# Designing a minibinder against the toxin RelE

The starting design is a 94-residue minibinder that lays its third helix across strand and helix residues of its target, the bacterial addiction module toxin RelE. The loop after that helix extends the interface, and the second helix touches one edge.

Target sequence: MSWKWCFTEKSENQFRKLDKAIRKRVINKLDLWCKSEKPLNFAESLVNSELGSYRFRVGDWRIIIDVEEEMIVILSVGHRREIYK

Starting binder sequence: MSEIDEYLDRVDAHLDAAYARMLARMSPEERAEFERHRRRLRELIRRIAGRGREPSRRVRRQLPKLQRYYLIMRSYMLRFSDDYGLPFLELPPQ

Computed backbone of the complex, before any changes:
């Protein structure tokens, strides 16, 4: 199983604004989830959301994604209080 | 030189620079995976690069795939560095 993840320009800019410790935690979680046979089991489906298809959680932080051919495309990253605006 | 050809050249040069900056921080397994993706990307670049002519419709359909491989490889930078200072390269408008 060869799941991969990537950022868009928007979500990469959001990611770079996070504290270094949070950035490391997010990368470690993404790598861990992508080693799983079913990474989306760790995510929550977003029904009828314009934000994206799924959401991962890392502490108080949220990662909104779409999925393309076993690739997690990160659409946005942010604090739980900010990301739904 | 077309906007597509310039983009392809910048992507290839960008990945060379990224690899050079990350090489000492990668395990052998990570290097192998990075090189596998880079080889596939270079194969796509070779197919897409024109010989002074517009790419065919079949070739143009490969541009989103090339962009995806580029994004995957750029994400390897985020594993190994806070900031390597390499600009984000966007696919030119079609």
């Amino acid at each position: 199983m060869s799941w991969k993840w990537c950022f868009t320009e928007k979500s990469e800019n959001q990611f770079r604004k996070l504290d270094k410790a949070i950035r490391k935690r997010v990368i470690n979680k993404l790598d861990l989830w992508c080693k799983s046979e079913k990474p989306l089991n760790f995510a929550e489906s977003l029904v009828n959301s314009e934000l994206g298809s799924y959401r991962f959680r890392v502490g108080d932080w949220r990662i909104i994604i779409d999925v393309e051919e076993e690739m997690i495309v990160i659409l946005s990253v942010g604090h739980r209080r900010e990301i739904y605006k | 030189m077309s906007e597509i050809d310039e983009y392809l050249d910048r992507v290839d040069a960008h990945l060379d620079a990224a690899y050079a900056r990350m090489l000492a921080r990668m395990s052998p397994e990570e290097r192998a995976e990075f090189e596998r993706h880079r080889r596939r990307l270079r194969e796509l670049i070779r197919r897409i690069a024109g010989r002074g002519r517009e790419p065919s419709r079949r070739v143009r359909r490969q541009l989103p795939k090339l962009q995806r491989y580029y994004l995957i490889m750029r994400s390897y930078m985020l594993r190994f560095s806070d900031d390597y200072g390499l600009p984000f390269l966007e696919l030119p408008p079609q």

The binder's Leu71, Ile72, Ser75 and Leu78 cover a largely nonpolar patch formed by target Trp5, Cys6, Phe7, Phe15 and Met71, with salt bridges around it. All structures and effects described here are computed, and none has been checked by experiment. Each trial mutates the incumbent, the best design so far, and is judged against it.

1. Binder Arg74, in helix 3, lies against target Glu12 and forms a salt bridge with it. What happens with valine in place of Arg74? Predicted affinity decreases sharply. The variant cannot be placed reliably on the target, probably because a short, neutral side chain cannot pair with the glutamate.

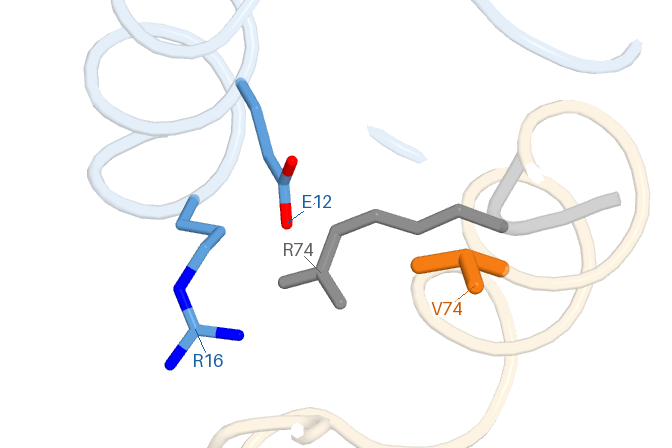
Valine in place of Arg74 near target Glu12 and Arg16, with the old side chain gray, the new one orange and target residues blue. These views use one predicted model apiece and draw its polar contacts as dashes; the description keeps to bonds found in a majority of the models.

2. Further along helix 3, Arg79 touches target Trp5 and pairs with target Asp31. How does alanine in place of Arg79 fare? The mutation is predicted to be deleterious. No dependable binding geometry emerges, and a lone methyl group presumably replaces neither arginine's reach nor its charge.

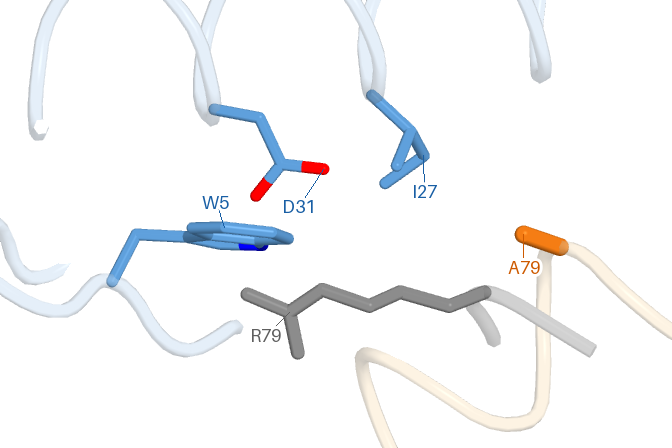
Alanine in place of Arg79, with target Trp5, Ile27 and Asp31.

3. Leu78 in helix 3 nestles against target Phe7 and Phe15, while loop residue Asp82 pairs with target Lys20 and Arg23. What follows from glycine in place of Leu78 and leucine in place of Asp82? Predicted binding is greatly reduced, and the complex becomes uncertain. Lost packing, a more flexible helix and lost salt bridges could all contribute, but their shares cannot be separated.

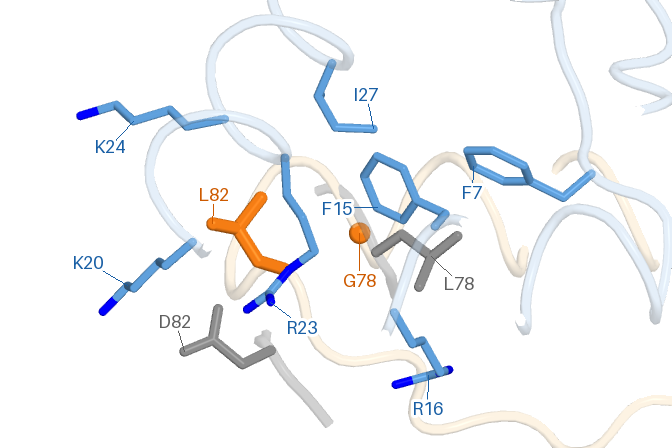
Glycine in place of Leu78 and leucine in place of Asp82, near target Phe7, Phe15, Lys20 and Arg23.

4. What does methionine in place of Arg79 do, where arginine meets target Trp5 and Asp31? Predicted affinity decreases, with no trustworthy placement of the binder. Methionine is long but neutral, so this result and the alanine result together suggest that the charge matters.

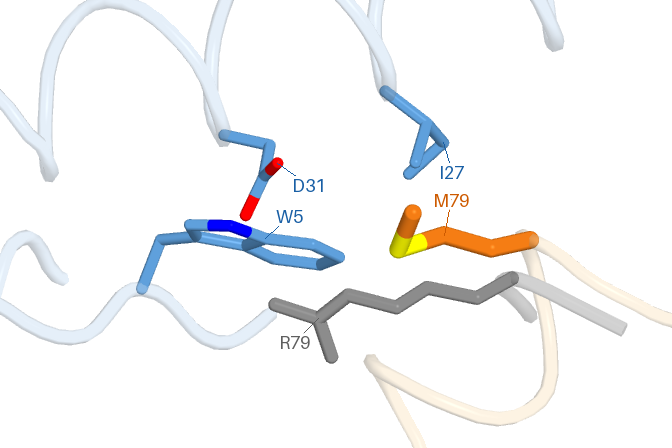
Methionine in place of Arg79, with target Trp5, Ile27 and Asp31.

5. Asp82 offers its negative charge to target Lys20 and Arg23. What is the effect of glutamine in place of Asp82? It is computed to be unfavorable, and the binding mode is left in doubt. Glutamine is polar but cannot form salt bridges, which this basic patch seems to prefer.

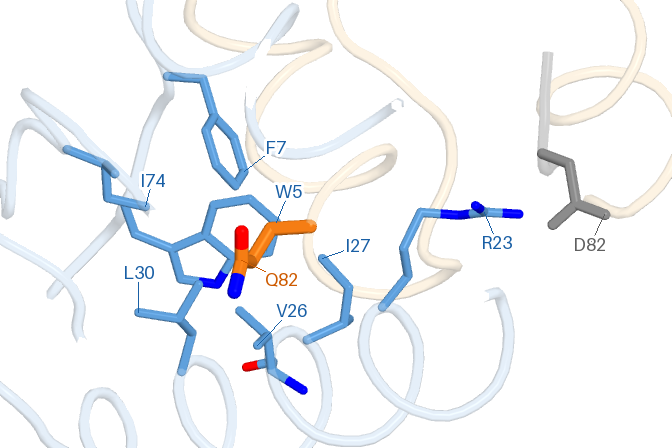
Glutamine in place of Asp82, overlaid on the earlier design's pose, with target residues including Trp5, Phe7, Arg23 and Ile27.

6. Lys65, in helix 3, has no persistent contact with the target. What comes of leucine in place of Lys65? Predicted affinity increases greatly, and this variant becomes the incumbent. Leu65 makes no lasting contact either, but Arg68 gains a hydrogen bond to the backbone of target Glu69, and Leu78 adds contacts with target Trp5 and Glu12. Ser75 loses its hydrogen bond to target Phe7. Leucine may act indirectly, by adjusting how the helix sits.

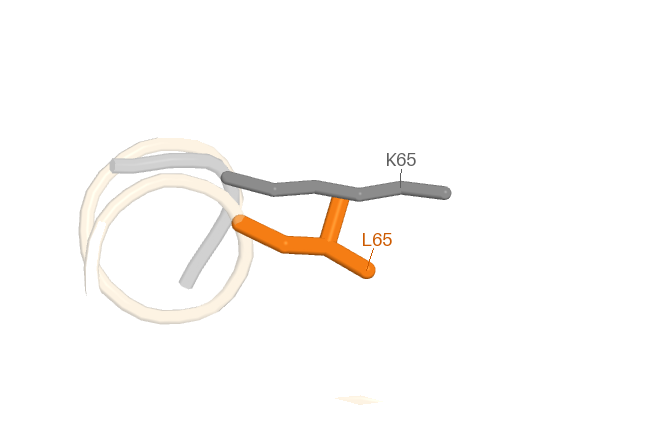
Leucine in place of Lys65, with no target residue near enough to draw.

7. Loop residue Phe88 rests on target Thr8 and Glu9. How does tyrosine in place of Phe88 compare? Predicted binding is essentially unchanged, so phenylalanine stays. Tyrosine keeps both contacts and adds a hydrogen bond to the backbone of target Phe7, which may only repay the cost of taking its hydroxyl out of water.

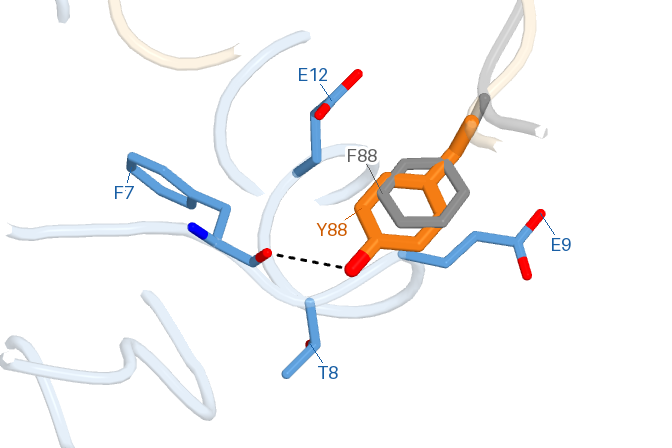
Tyrosine in place of Phe88, with target Phe7, Thr8, Glu9 and Glu12.

8. In the binder's loops, Glu54 has no regular target partner, while Glu90 touches the similarly charged target Glu9. What happens with arginine in place of Glu54 and proline in place of Glu90? Predicted binding is improved, and both mutations are carried forward. Neither new residue holds a target contact, but the binder shifts: His37 meets target Lys4, and Ile48 and Arg51 engage target Glu69. Glu33 loses its salt bridge to target Lys4, Arg68 its backbone hydrogen bond, and Arg74 its packing against target Glu12. Relief of charge repulsion is a plausible reason, although neither mutation is tested alone.

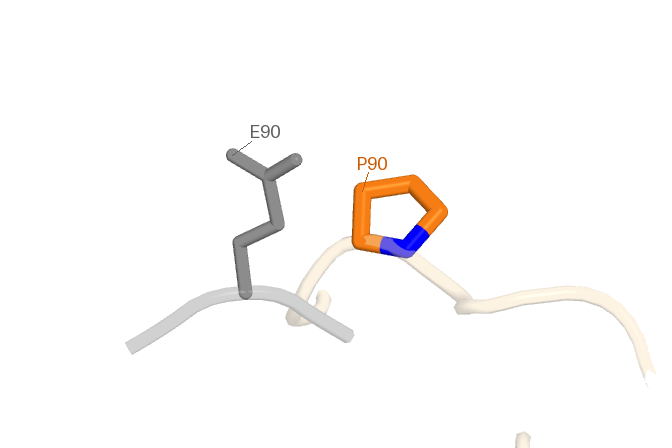
Proline in place of Glu90, with the earlier binder overlaid on the variant's pose and no target residue near enough to draw.

9. Ile48, in helix 2, now leans on target Glu69. What does arginine in place of Ile48 bring? It is predicted to be strongly deleterious. Arginine keeps the contact and even adds a salt bridge, while Arg79 loses its contact with target Ile27. These changes hardly explain so large a drop, but they show that an extra charge pair guarantees nothing.

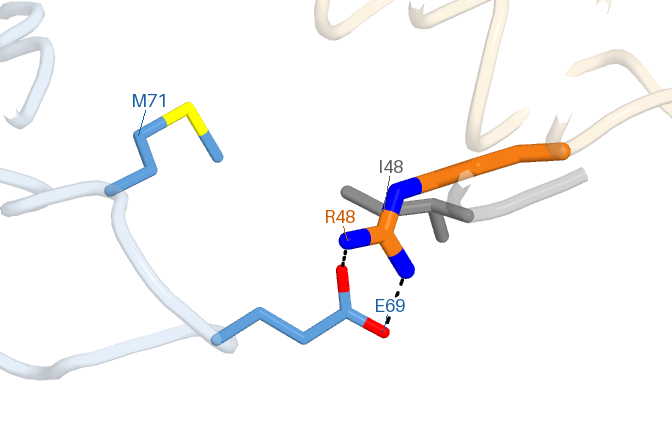
Arginine in place of Ile48, with target Glu69 and Met71.

10. Arg58 lies in a loop, without a consistent target contact. How does methionine in place of Arg58 turn out? Predicted affinity decreases steeply, and the binder's position becomes unreliable. No lost contact at this position accounts for that; a hydrophobic side chain may disturb the loop.

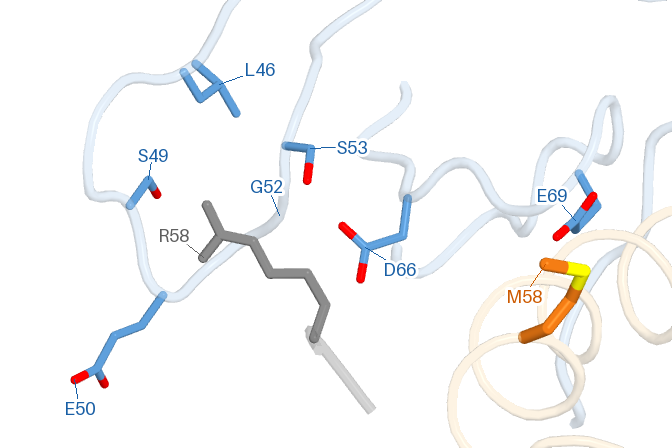
Methionine in place of Arg58, overlaid on the earlier design's pose, with target residues including Glu50, Asp66 and Glu69.

11. Ile72, in helix 3, fits against target Lys4, Cys6 and Met71. What results from arginine in place of Ile72? The mutation is computed to be highly unfavorable, with no well-defined complex. A long, positive side chain probably suits neither the nonpolar contacts nor the nearby lysine.

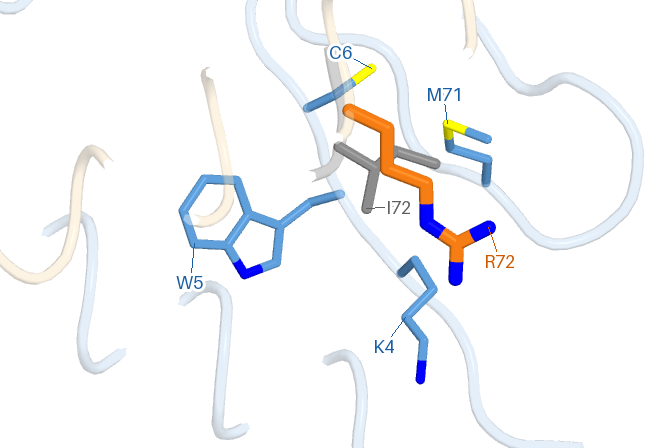
Arginine in place of Ile72, with target Lys4, Trp5, Cys6 and Met71.

12. Leu41, in helix 2, touches target Lys4, as Ile72 does. What about glutamine in place of Leu41 together with leucine in place of Ile72? Predicted binding is much reduced. Gln41 still reaches target Lys4, but Leu72 retains only target Cys6 and Met71. Binder Arg79 and Tyr84 also part from target Ile27 and Arg16, respectively. Either mutation, or both, may loosen the fit.

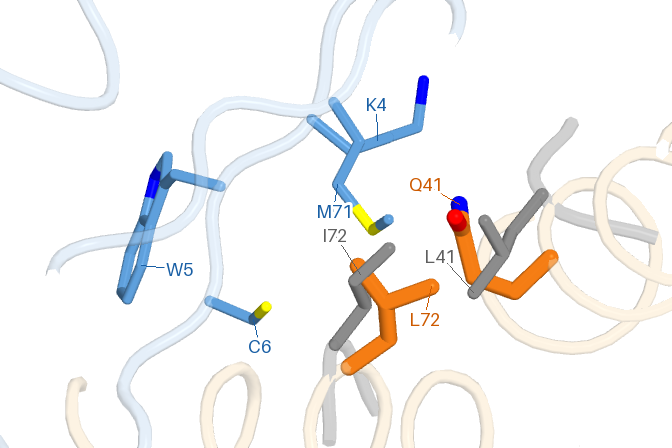
Glutamine in place of Leu41 and leucine in place of Ile72, with target Lys4, Trp5, Cys6 and Met71.

13. What does glutamine in place of Arg58 do, at a loop position lacking any stable target contact? It is predicted to be beneficial and joins the incumbent. Glutamine gains no such contact, so the interface offers no explanation. Taken with the methionine result, this suggests that the loop prefers a polar residue but needs no positive charge.

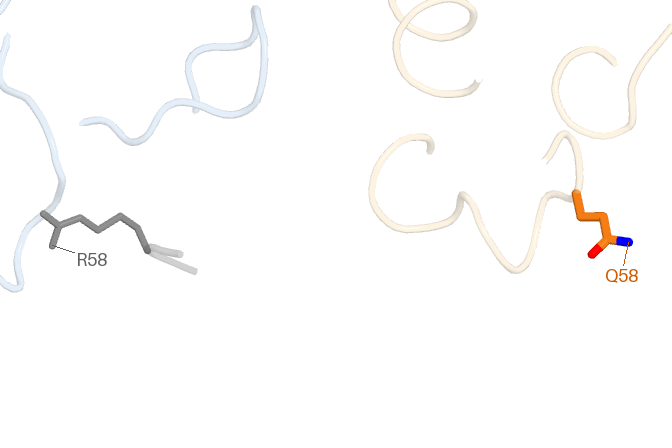
Glutamine in place of Arg58, with the earlier binder overlaid on the variant's pose and no target residue near enough to draw.

14. His37 in helix 2 touches target Lys4. Ser75 in helix 3 sits against target Trp5 and Cys6 and again hydrogen-bonds to the backbone of target Phe7. How do tyrosine in place of His37 and phenylalanine in place of Ser75 fare? Predicted affinity decreases sharply, leaving no credible arrangement of the chains. Crowding at the serine's site seems likely, though tyrosine may also contribute.

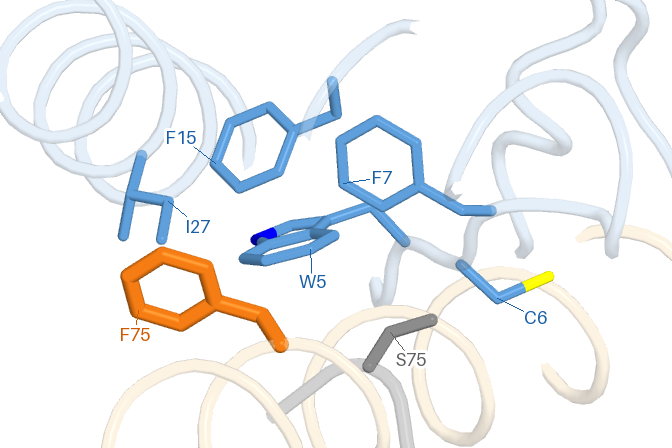
Phenylalanine in place of Ser75, overlaid on the earlier design's pose, with target Trp5, Cys6, Phe7, Phe15 and Ile27.

15. Ser75 hugs the target strand, while Arg79 touches target Ile27 and pairs with target Asp31. What follows from methionine in place of Ser75 and histidine in place of Arg79? The pair is computed to be very unfavorable, and the binder's placement is uncertain. Methionine lacks serine's hydroxyl and small size, and histidine is shorter than arginine and mostly neutral, so either could be responsible.

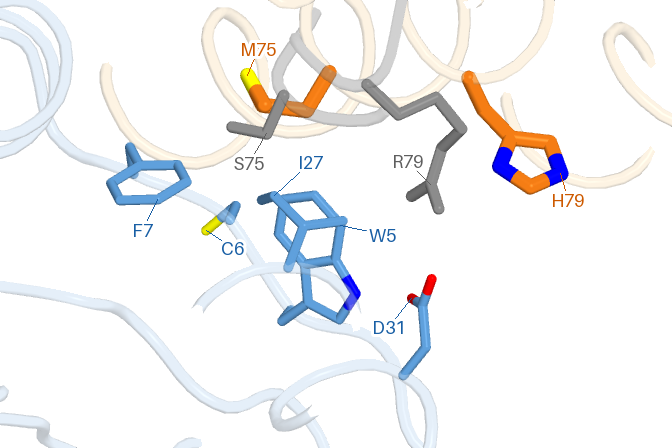
Methionine in place of Ser75 and histidine in place of Arg79, with target Trp5, Cys6, Phe7, Ile27 and Asp31.

16. In the incumbent, Leu65 only grazes target Met71. What is the effect of phenylalanine in place of Leu65? Predicted binding is greatly reduced. The ring finds no lasting target partner, and the contacts explain little. Since leucine outperforms both lysine and phenylalanine, shape probably matters as well as hydrophobicity.

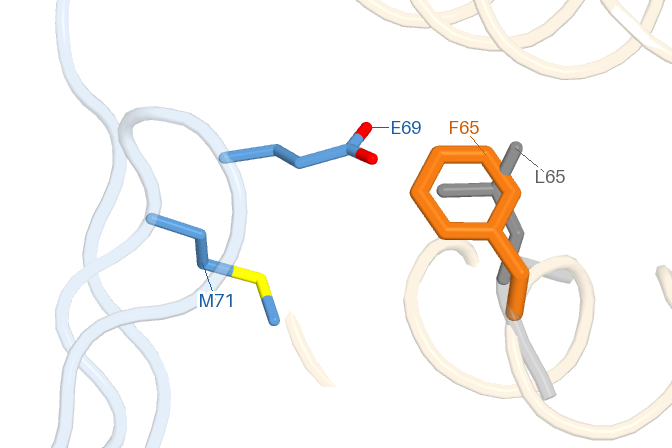
Phenylalanine in place of Leu65, with target Glu69 and Met71.

17. How does alanine in place of Arg79 fare in the present incumbent, where arginine contacts target Ile27 and Asp31? It is predicted to be severely deleterious, with no reliable complex. The penalty is larger than in trial 2, suggesting that this interface still depends on the salt bridge and its adjacent packing.

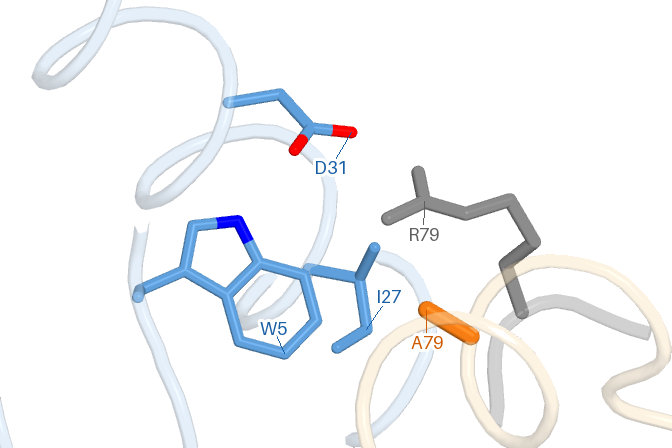
Alanine in place of Arg79, beside target Trp5, Ile27 and Asp31.

18. Arg40, in helix 2, just brushes target Lys4. What comes of tryptophan in place of Arg40? Predicted affinity decreases. The ring settles against target Ser2, a small polar residue that probably offers too little surface to bury it.

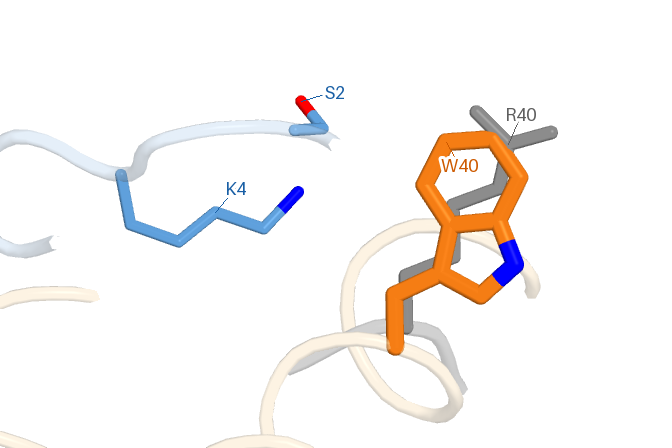
Tryptophan in place of Arg40, with target Ser2 and Lys4.

19. Asp82 retains its salt bridge to target Lys20. What happens with tryptophan in place of Asp82? The mutation is computed to be strongly unfavorable, and the binding geometry is unresolved. As with glutamine and leucine here, the negative charge is gone, and bulk may add to the cost.

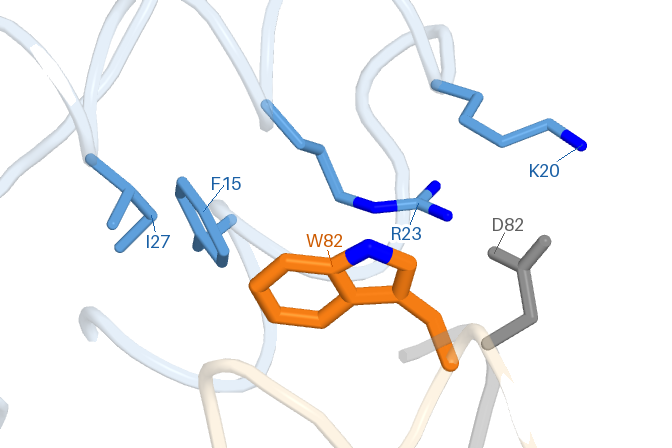
Tryptophan in place of Asp82, with target Phe15, Lys20, Arg23 and Ile27.

The best design overall is the incumbent from trial 13, carrying Arg54, Gln58, Leu65 and Pro90. Its predicted binding is greatly improved over the start, and its interface is modelled with confidence.

Final binder sequence: MSEIDEYLDRVDAHLDAAYARMLARMSPEERAEFERHRRRLRELIRRIAGRGRRPSRQVRRQLPLLQRYYLIMRSYMLRFSDDYGLPFLPLPPQ

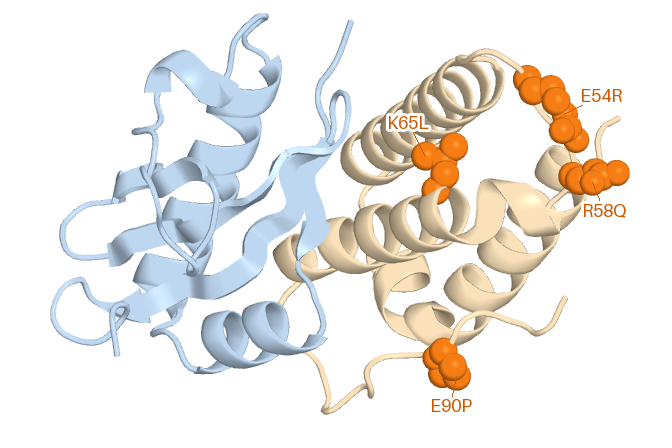
The whole final complex, with the target pale blue, the binder pale orange and side chains that differ from the start as orange spheres.

Against RelE, the predictions favor a helix with a close-fitting, mostly nonpolar center: Leu71 on target Cys6, Ile72 on target Lys4, Cys6 and Met71, and Leu78 on target Phe7 and Phe15. Among them, the small Ser75 hydrogen-bonds to the target backbone. The evidence for Ser75 and Leu78 comes from paired mutations, and Leu71 is untested.

Around that center, the predictions favor complementary charges, especially Arg74 for target Glu12, Arg79 for target Asp31 and Asp82 for target Lys20. In the model, Arg68 and Arg51 also pair with target Glu68 through Glu70. At the margins, isoleucine is preferred to arginine at binder position 48, and phenylalanine or tyrosine serves at 88. Positions with little direct contact count too: the predictions favor leucine at 65, glutamine at 58, and Arg54 together with Pro90, a pairing that removes an acid beside target Glu9. They argue against neutralizing the main salt bridges, putting charge or bulk into the center, and placing large aromatic rings at binder positions 40 or 65.